Q: The target is a DUF3791 domain-containing protein from Bacteroidota, or one domain of it: MEREQVGRIRYMVALISEFAKLYGLAPGRAYLYLKRFGGMDYVEEHYEVLHTLSFAEVLSDLSVICQRHGGFLMYDGYAALPRF

The starting design is a 93-residue minibinder: SKKKEELIKFIKIVILFIADIIELIIELIEEYIRIEKSGDDSEEAEEKKRLILKEIKEIIEFTKLAIKYMFLAIAQLIEEVIEEEKEEEEEEQ

Modelled complex:
Amino acid sequence: MEREQVGRIRYMVALISEFAKLYGLAPGRAYLYLKRFGGMDYVEEHYEVLHTLSFAEVLSDLSVICQRHGGFLMYDGYAALPRF
Amino acid sequence: SKKKEELIKFIKIVILFIADIIELIIELIEEYIRIEKSGDDSEEAEEKKRLILKEIKEIIEFTKLAIKYMFLAIAQLIEEVIEEEKEEEEEEQ
């Protein structure tokens, strides 16, 4: 119960930090963006699955989810090599 | 030592997050005050103010949990440092 809440919070903090790094944002700004464009809701809803995936997969999902909700940060596939 | 590294990383992230969050909350409060002082009584202005207050509340609640668990992580690291000092004293004998 409390141990599970610790895991959720630590995961979300780490994810916010990685999202901030991806887009060159201050961590607080990354949090607000994720909150405003449905990213934090997505993470909270799907934690049980997401925390078993790589951050790369989750960050890609968050970028798409936020864009669908009106977000303006774009995951530029040009800067990332295709995965085979 | 892998657990110790993860605790340190979490603590660092929360510390940096707190500094940003304080600044962000101040900016949100300033925006709320700007709308109040503008005299704009439109439905859009009222909705924006309500959303700002909701955001401040949610940021505070999340940050309180992050700080609580950061202090728990710090307490765990302190116990590990104390144990390491005991081991070093024994080895100096």

Where do they meet?

A: On a mostly helical face of the target, where I9, M12, V13, I16, Y31 and L32 offer hydrophobic surface, bordered by positively charged R3, R10, R29, K35 and R36. The binder lays its helices 1 and 2 against it. Every structure here, and every gain, loss or tie, is computed rather than measured.

Q: Binder L65, in helix 2, rests against target I9. How does L65Y look for binding?

A: Poor; predicted binding deteriorates. The tyrosine keeps I9 and hydrogen-bonds to target Q5, but binder F62 loses touch with I9 and M12. Despite new contacts elsewhere, the larger ring may unsettle its neighbours' packing.

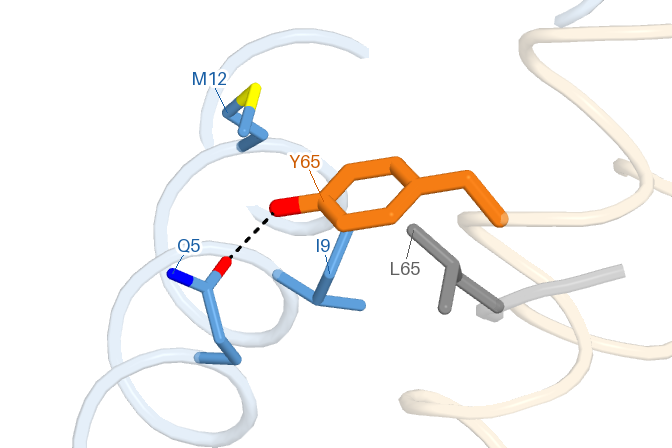
L65Y with target Q5, I9 and M12, showing the old side chain in gray, the new one in orange and target residues in blue. These views use one predicted model apiece and draw its polar contacts as dashes; the text follows the consensus of the predictions, so the two can differ.

Q: Binder L7, in helix 1, only grazes target R10. Does L7R enhance binding?

A: No, predicted binding is essentially unaltered. The arginine puts a like charge near R10, apparently too peripheral to matter. The starting design remains the running best.

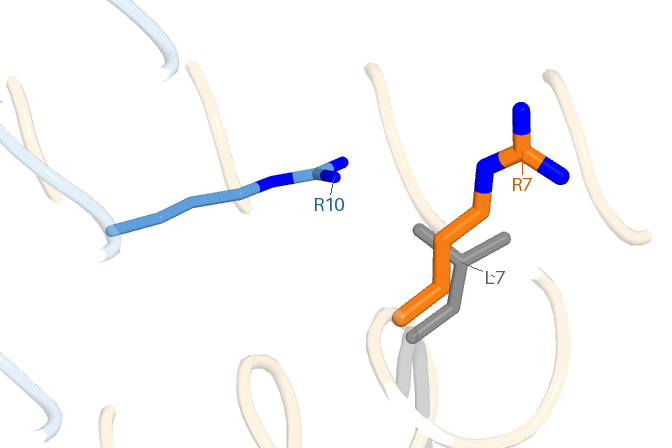
L7R beside target R10.

Q: Further along helix 1, binder L24 lies against target L32. How does L24N alter the interaction?

A: The predicted interaction is greatly diminished, and the binder has no reliable placement. A short polar amide is probably a poor replacement for leucine against a hydrophobic neighbour.

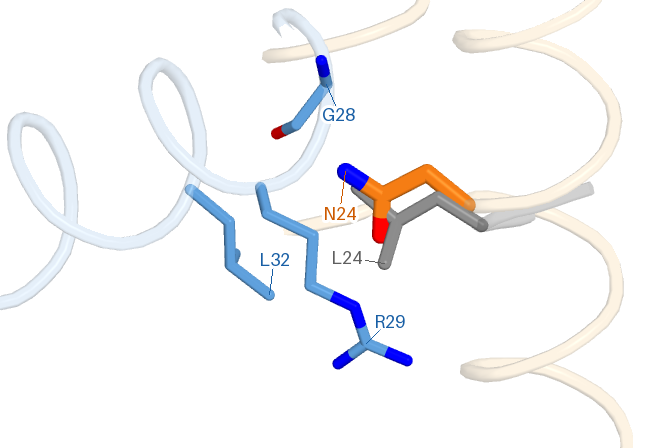
L24N laid onto the earlier design's pose, with target G28, R29 and L32.

Q: Binder D20, also in helix 1, hydrogen-bonds to the backbone of target G28. Does D20Y gain or lose affinity compared with the running best?

A: It loses a great deal of predicted affinity, and its docking is uncertain. Tyrosine likely cannot fit where a short side chain reaches in to the target's backbone.

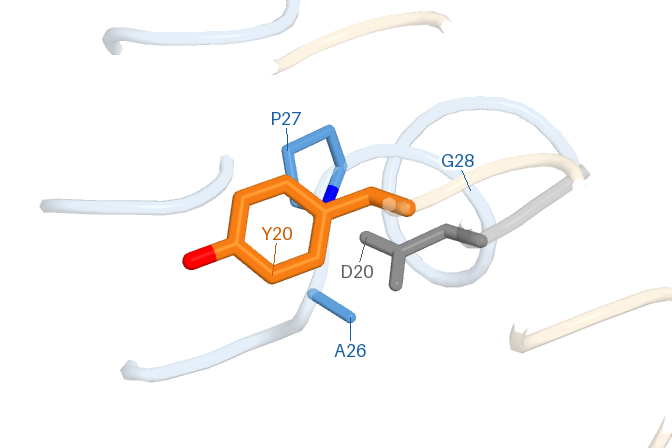
D20Y with target A26, P27 and G28.

Q: Binder A66, in helix 2, just brushes target I9 and V13. How does A66F look?

A: Promising: predicted binding improves, and this becomes the running best. The ring settles against target I9, M12, V13, I16 and Y31, apparently filling hydrophobic space that alanine leaves empty. The whole binder shifts too: its E6 gains a salt bridge to target R10, its E58 leaves target K35, and its L24 eases away from L32.

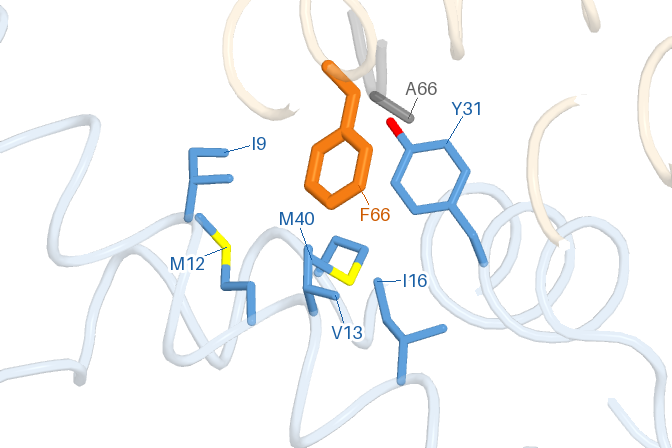
A66F, with the old binder laid onto the new pose, among target I9, M12, V13, I16, Y31 and M40.

Q: Binder E79, late in helix 2, makes only glancing contact with target R3. Does E79Q enhance binding?

A: No, it sharply reduces predicted binding. The glutamine has no lasting partner on the target, and contacts along helix 1 rearrange. Losing a negative charge near R3 may contribute, but so faint a contact hardly explains the size of the drop.

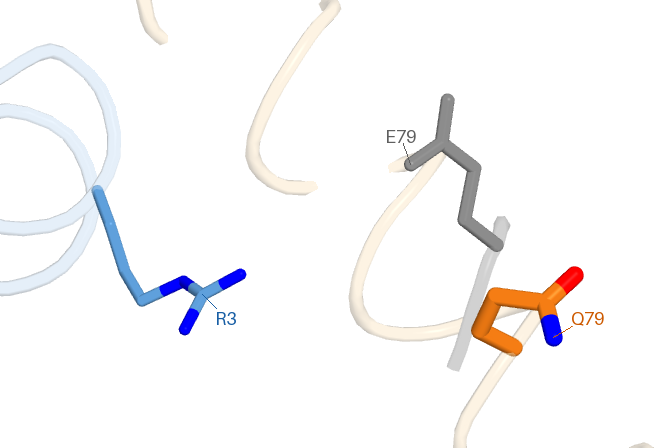
E79Q near target R3.

Q: Nearby, binder Q76 sits against target V6 and hydrogen-bonds to R10. What does Q76Y do to the interaction?

A: The modelled interaction is much diminished, with no dependable arrangement of the complex. A rigid ring may crowd a spot where flexible glutamine suits both a hydrophobic and a charged neighbour.

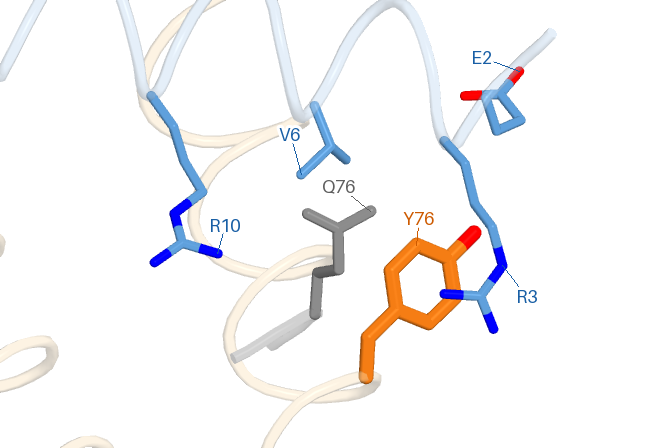
Q76Y with target E2, R3, V6 and R10.

Q: Binder F66 nestles among target I9, M12, V13, I16 and Y31. Does F66W gain or lose affinity?

A: It loses heavily in the prediction. Tryptophan keeps all those partners and reaches target M40 as well, so the contacts don't account for the loss. Its double ring may simply be too large to sit comfortably.

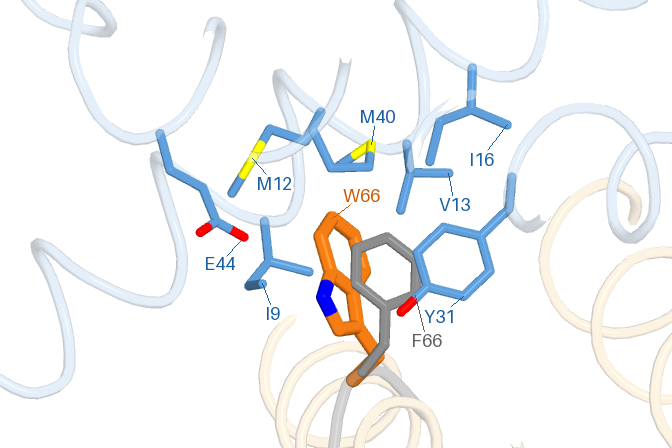
F66W among target I9, M12, V13, I16, Y31, M40 and E44.

Q: Binder A73, in helix 2, lies against target R10. How does A73I look for binding?

A: Very poor; predicted binding deteriorates steeply, and no trustworthy pose emerges. The helices probably approach too closely here to admit a branched side chain.

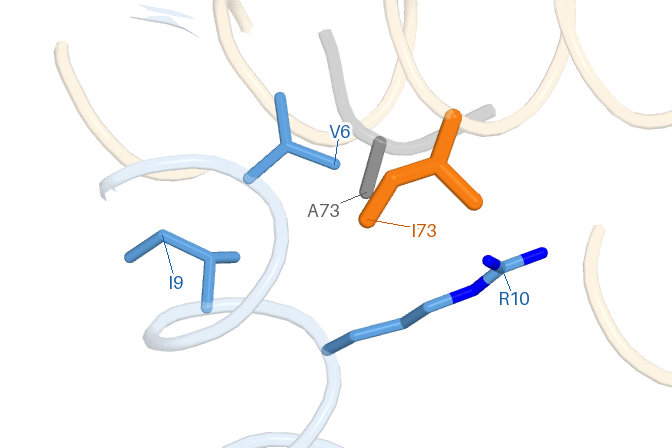
A73I with target V6, I9 and R10.

Q: In the running best, binder L24 only skims target R29 and L32. Does L24H enhance binding?

A: No, it reduces predicted binding. Histidine contacts both and hydrogen-bonds to R29, but binder D20 loses its bond to the R29 backbone and binder F17 leaves target P27. As asparagine also fares badly, this position seems to prefer a nonpolar side chain. The A66F design remains the running best.

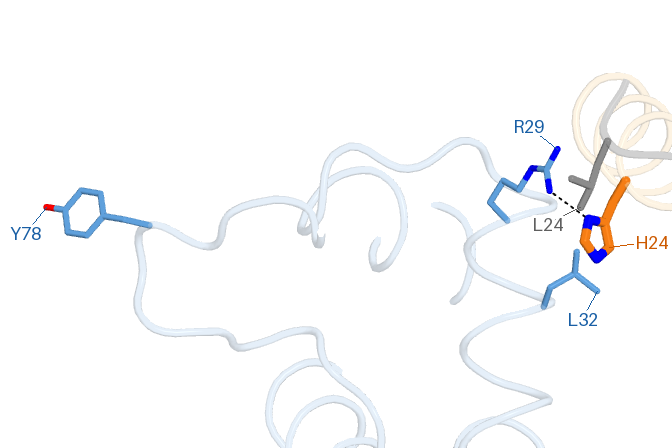
L24H with target R29, L32 and Y78.

Q: Binder F17, in helix 1, covers target P27, G28 and Y31. How does F17Y alter the interaction?

A: The predicted interaction is greatly diminished. The tyrosine hydrogen-bonds to the backbone of target V13 and touches I16 and P27, but gives up G28 and Y31. Accommodating the hydroxyl seems to pull the ring out of its seat, a cost the new bond doesn't repay.

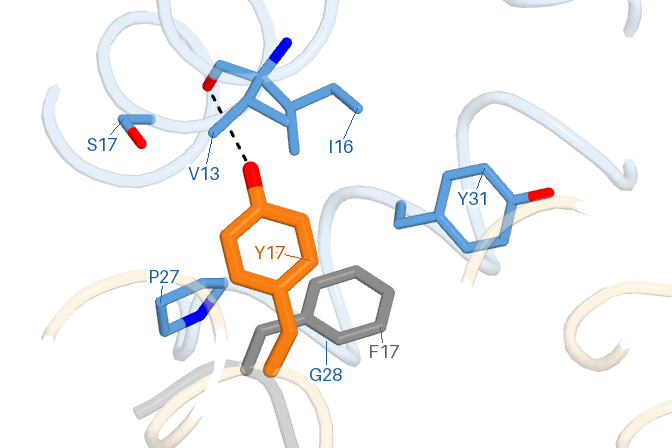
F17Y with target V13, I16, S17, P27, G28 and Y31.

Q: Binder Y69, in helix 2, leans on target Q5 and I9. Does Y69M gain or lose affinity against the running best?

A: It gains predicted affinity, making A66F/Y69M the running best. Methionine keeps both partners and adds target M1, while binder L72, A73 and L77 pick up M1, I9 and V6 respectively. Removing the bulky ring may let this stretch of helix settle closer.

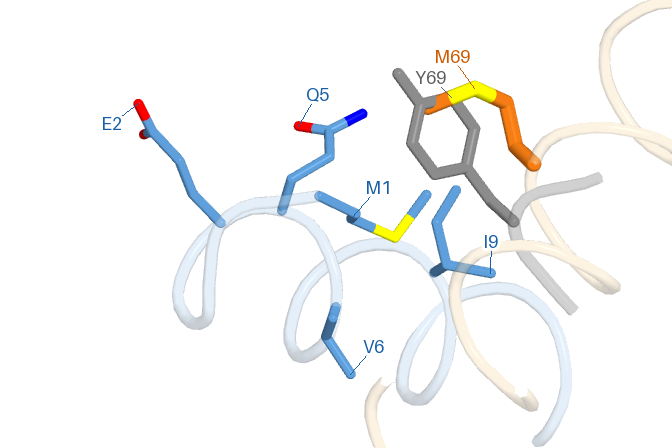
Y69M with target M1, E2, Q5, V6 and I9.

Q: Binder K54, in helix 2, has no persistent contact with the target. How does K54R look?

A: Unremarkable, with predicted binding about unchanged. Arginine keeps the charge and finds no steady partner either, as might be expected outside the interface. The edit is not kept.

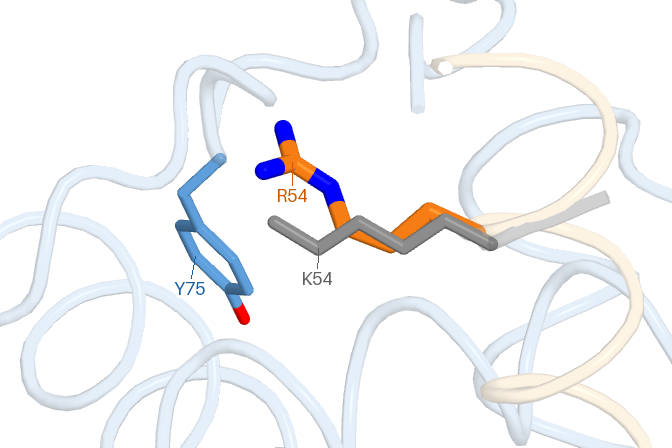
K54R with target Y75.

Q: Binder M69 touches target M1, Q5 and I9. Does M69A enhance binding?

A: No, predicted binding is much the same, and methionine stays. Alanine retains only I9, yet pays no clear price. That suggests the earlier gain comes more from removing tyrosine than from methionine's reach toward M1.

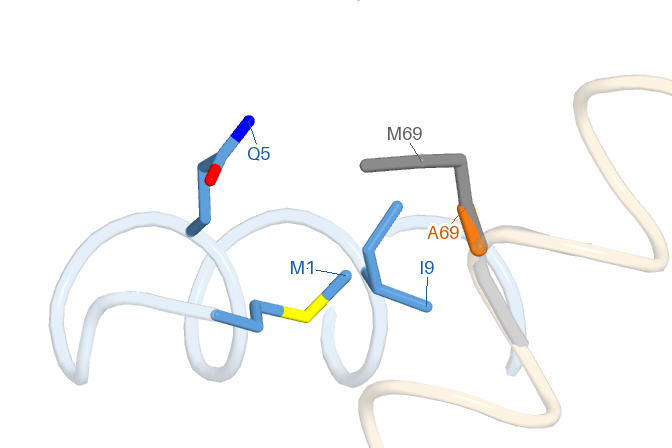
M69A with target M1, Q5 and I9.

Q: Binder F62, in helix 2, now lies against target L32 and K35, with a backbone hydrogen bond to Y31. How does F62E alter the interaction?

A: The predicted interaction is enhanced, and A66F/Y69M/F62E becomes the running best. Glutamate preserves those contacts and forms a salt bridge with target R36, which binder E58 relinquishes. Position 62 faces the hydrophobic patch in the starting design, but after the shift it sits by the positive rim, where an acid is probably the better match.

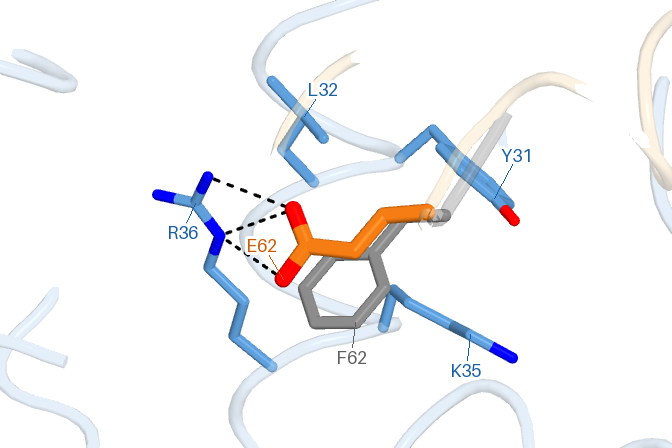
F62E with target Y31, L32, K35 and R36.

Q: Binder D20 touches target A26 and G28 and hydrogen-bonds to the backbone of G28 and R29. Does D20N gain or lose affinity?

A: Neither; predicted affinity is roughly conserved, and aspartate stays. Asparagine keeps those bonds and adds contact with target P27, though binder E27 loses its salt bridge to R29. Considering tyrosine's result, compact shape and hydrogen bonding seem to matter more here than charge.

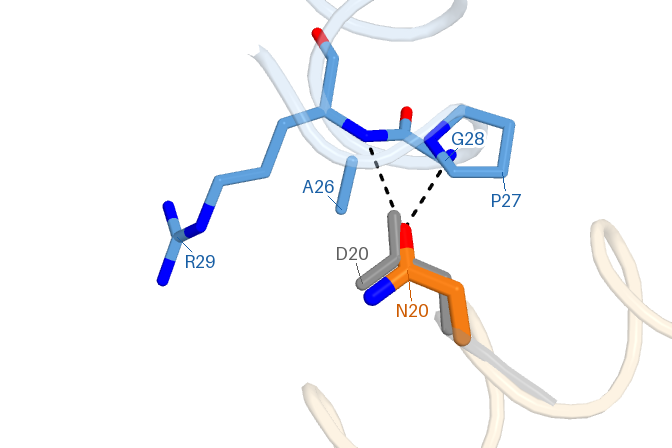
D20N with target A26, P27, G28 and R29.

Q: Binder F66 currently contacts target M12, V13, I16 and Y31. How does F66L look for binding?

A: Unremarkable, with predicted binding about unchanged, so phenylalanine stays. Leucine holds only Y31, and the contacts leave unexplained why that costs so little. Perhaps a moderately sized hydrophobic group is enough in this design, aromatic or not.

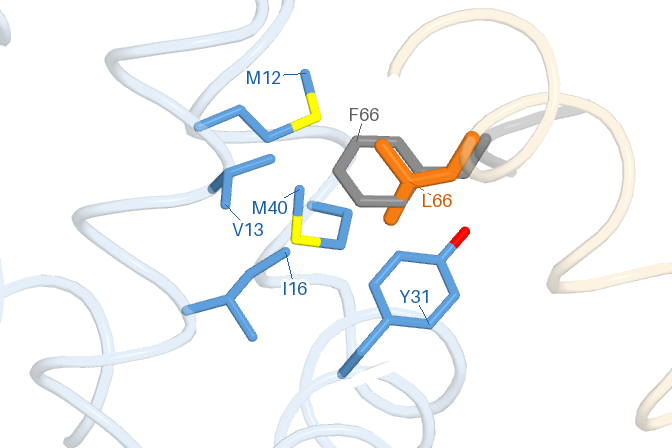
F66L with target M12, V13, I16, Y31 and M40.

Q: Which design comes out best overall?

A: The one carrying F62E/A66F/Y69M, predicted to bind far better than the start, with a confidently modelled interface.

Its sequence is: SKKKEELIKFIKIVILFIADIIELIIELIEEYIRIEKSGDDSEEAEEKKRLILKEIKEIIEETKLFIKMMFLAIAQLIEEVIEEEKEEEEEEQ

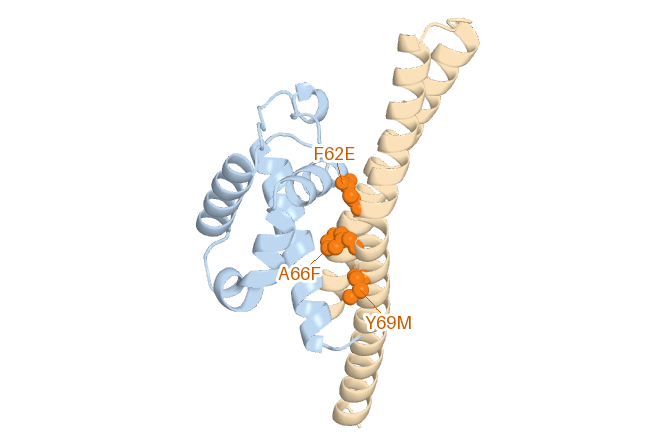
The whole final complex, with the target pale blue, the binder pale orange and side chains that differ from the start as orange spheres.

Q: What does this target want from a binder?

A: The predictions favor a closely fitted hydrophobic centre. Binder position 66 does well with phenylalanine or leucine by target Y31, and position 17 prefers phenylalanine to tyrosine over P27, G28 and Y31. Binder F10, I13 and M70 also cover target V13, though no candidate tests them. Position 69 takes methionine or alanine beside target I9, and position 24 favors leucine near R29 and L32.

Around that centre, they favor a short hydrogen-bonding residue, aspartate or asparagine, at binder position 20 against the backbone of target G28 and R29. Alanine suits 73 and glutamine suits 76. Acids suit the positive rim: binder E62 pairs with target R36, and E79 is worth keeping, though the reason is unclear. Salt bridges from binder E6 to R10, E27 to R29, E55 to R36, and E80 and E83 to R3 follow the same pattern but are untested.

The predictions disfavor excess bulk, whether tyrosine at 20, 65, 69 or 76, tryptophan at 66 or isoleucine at 73, and added polarity at 17 or 24. An extra hydrogen bond or contact is no guarantee of better predicted binding, especially when the surrounding fit has to give way for it.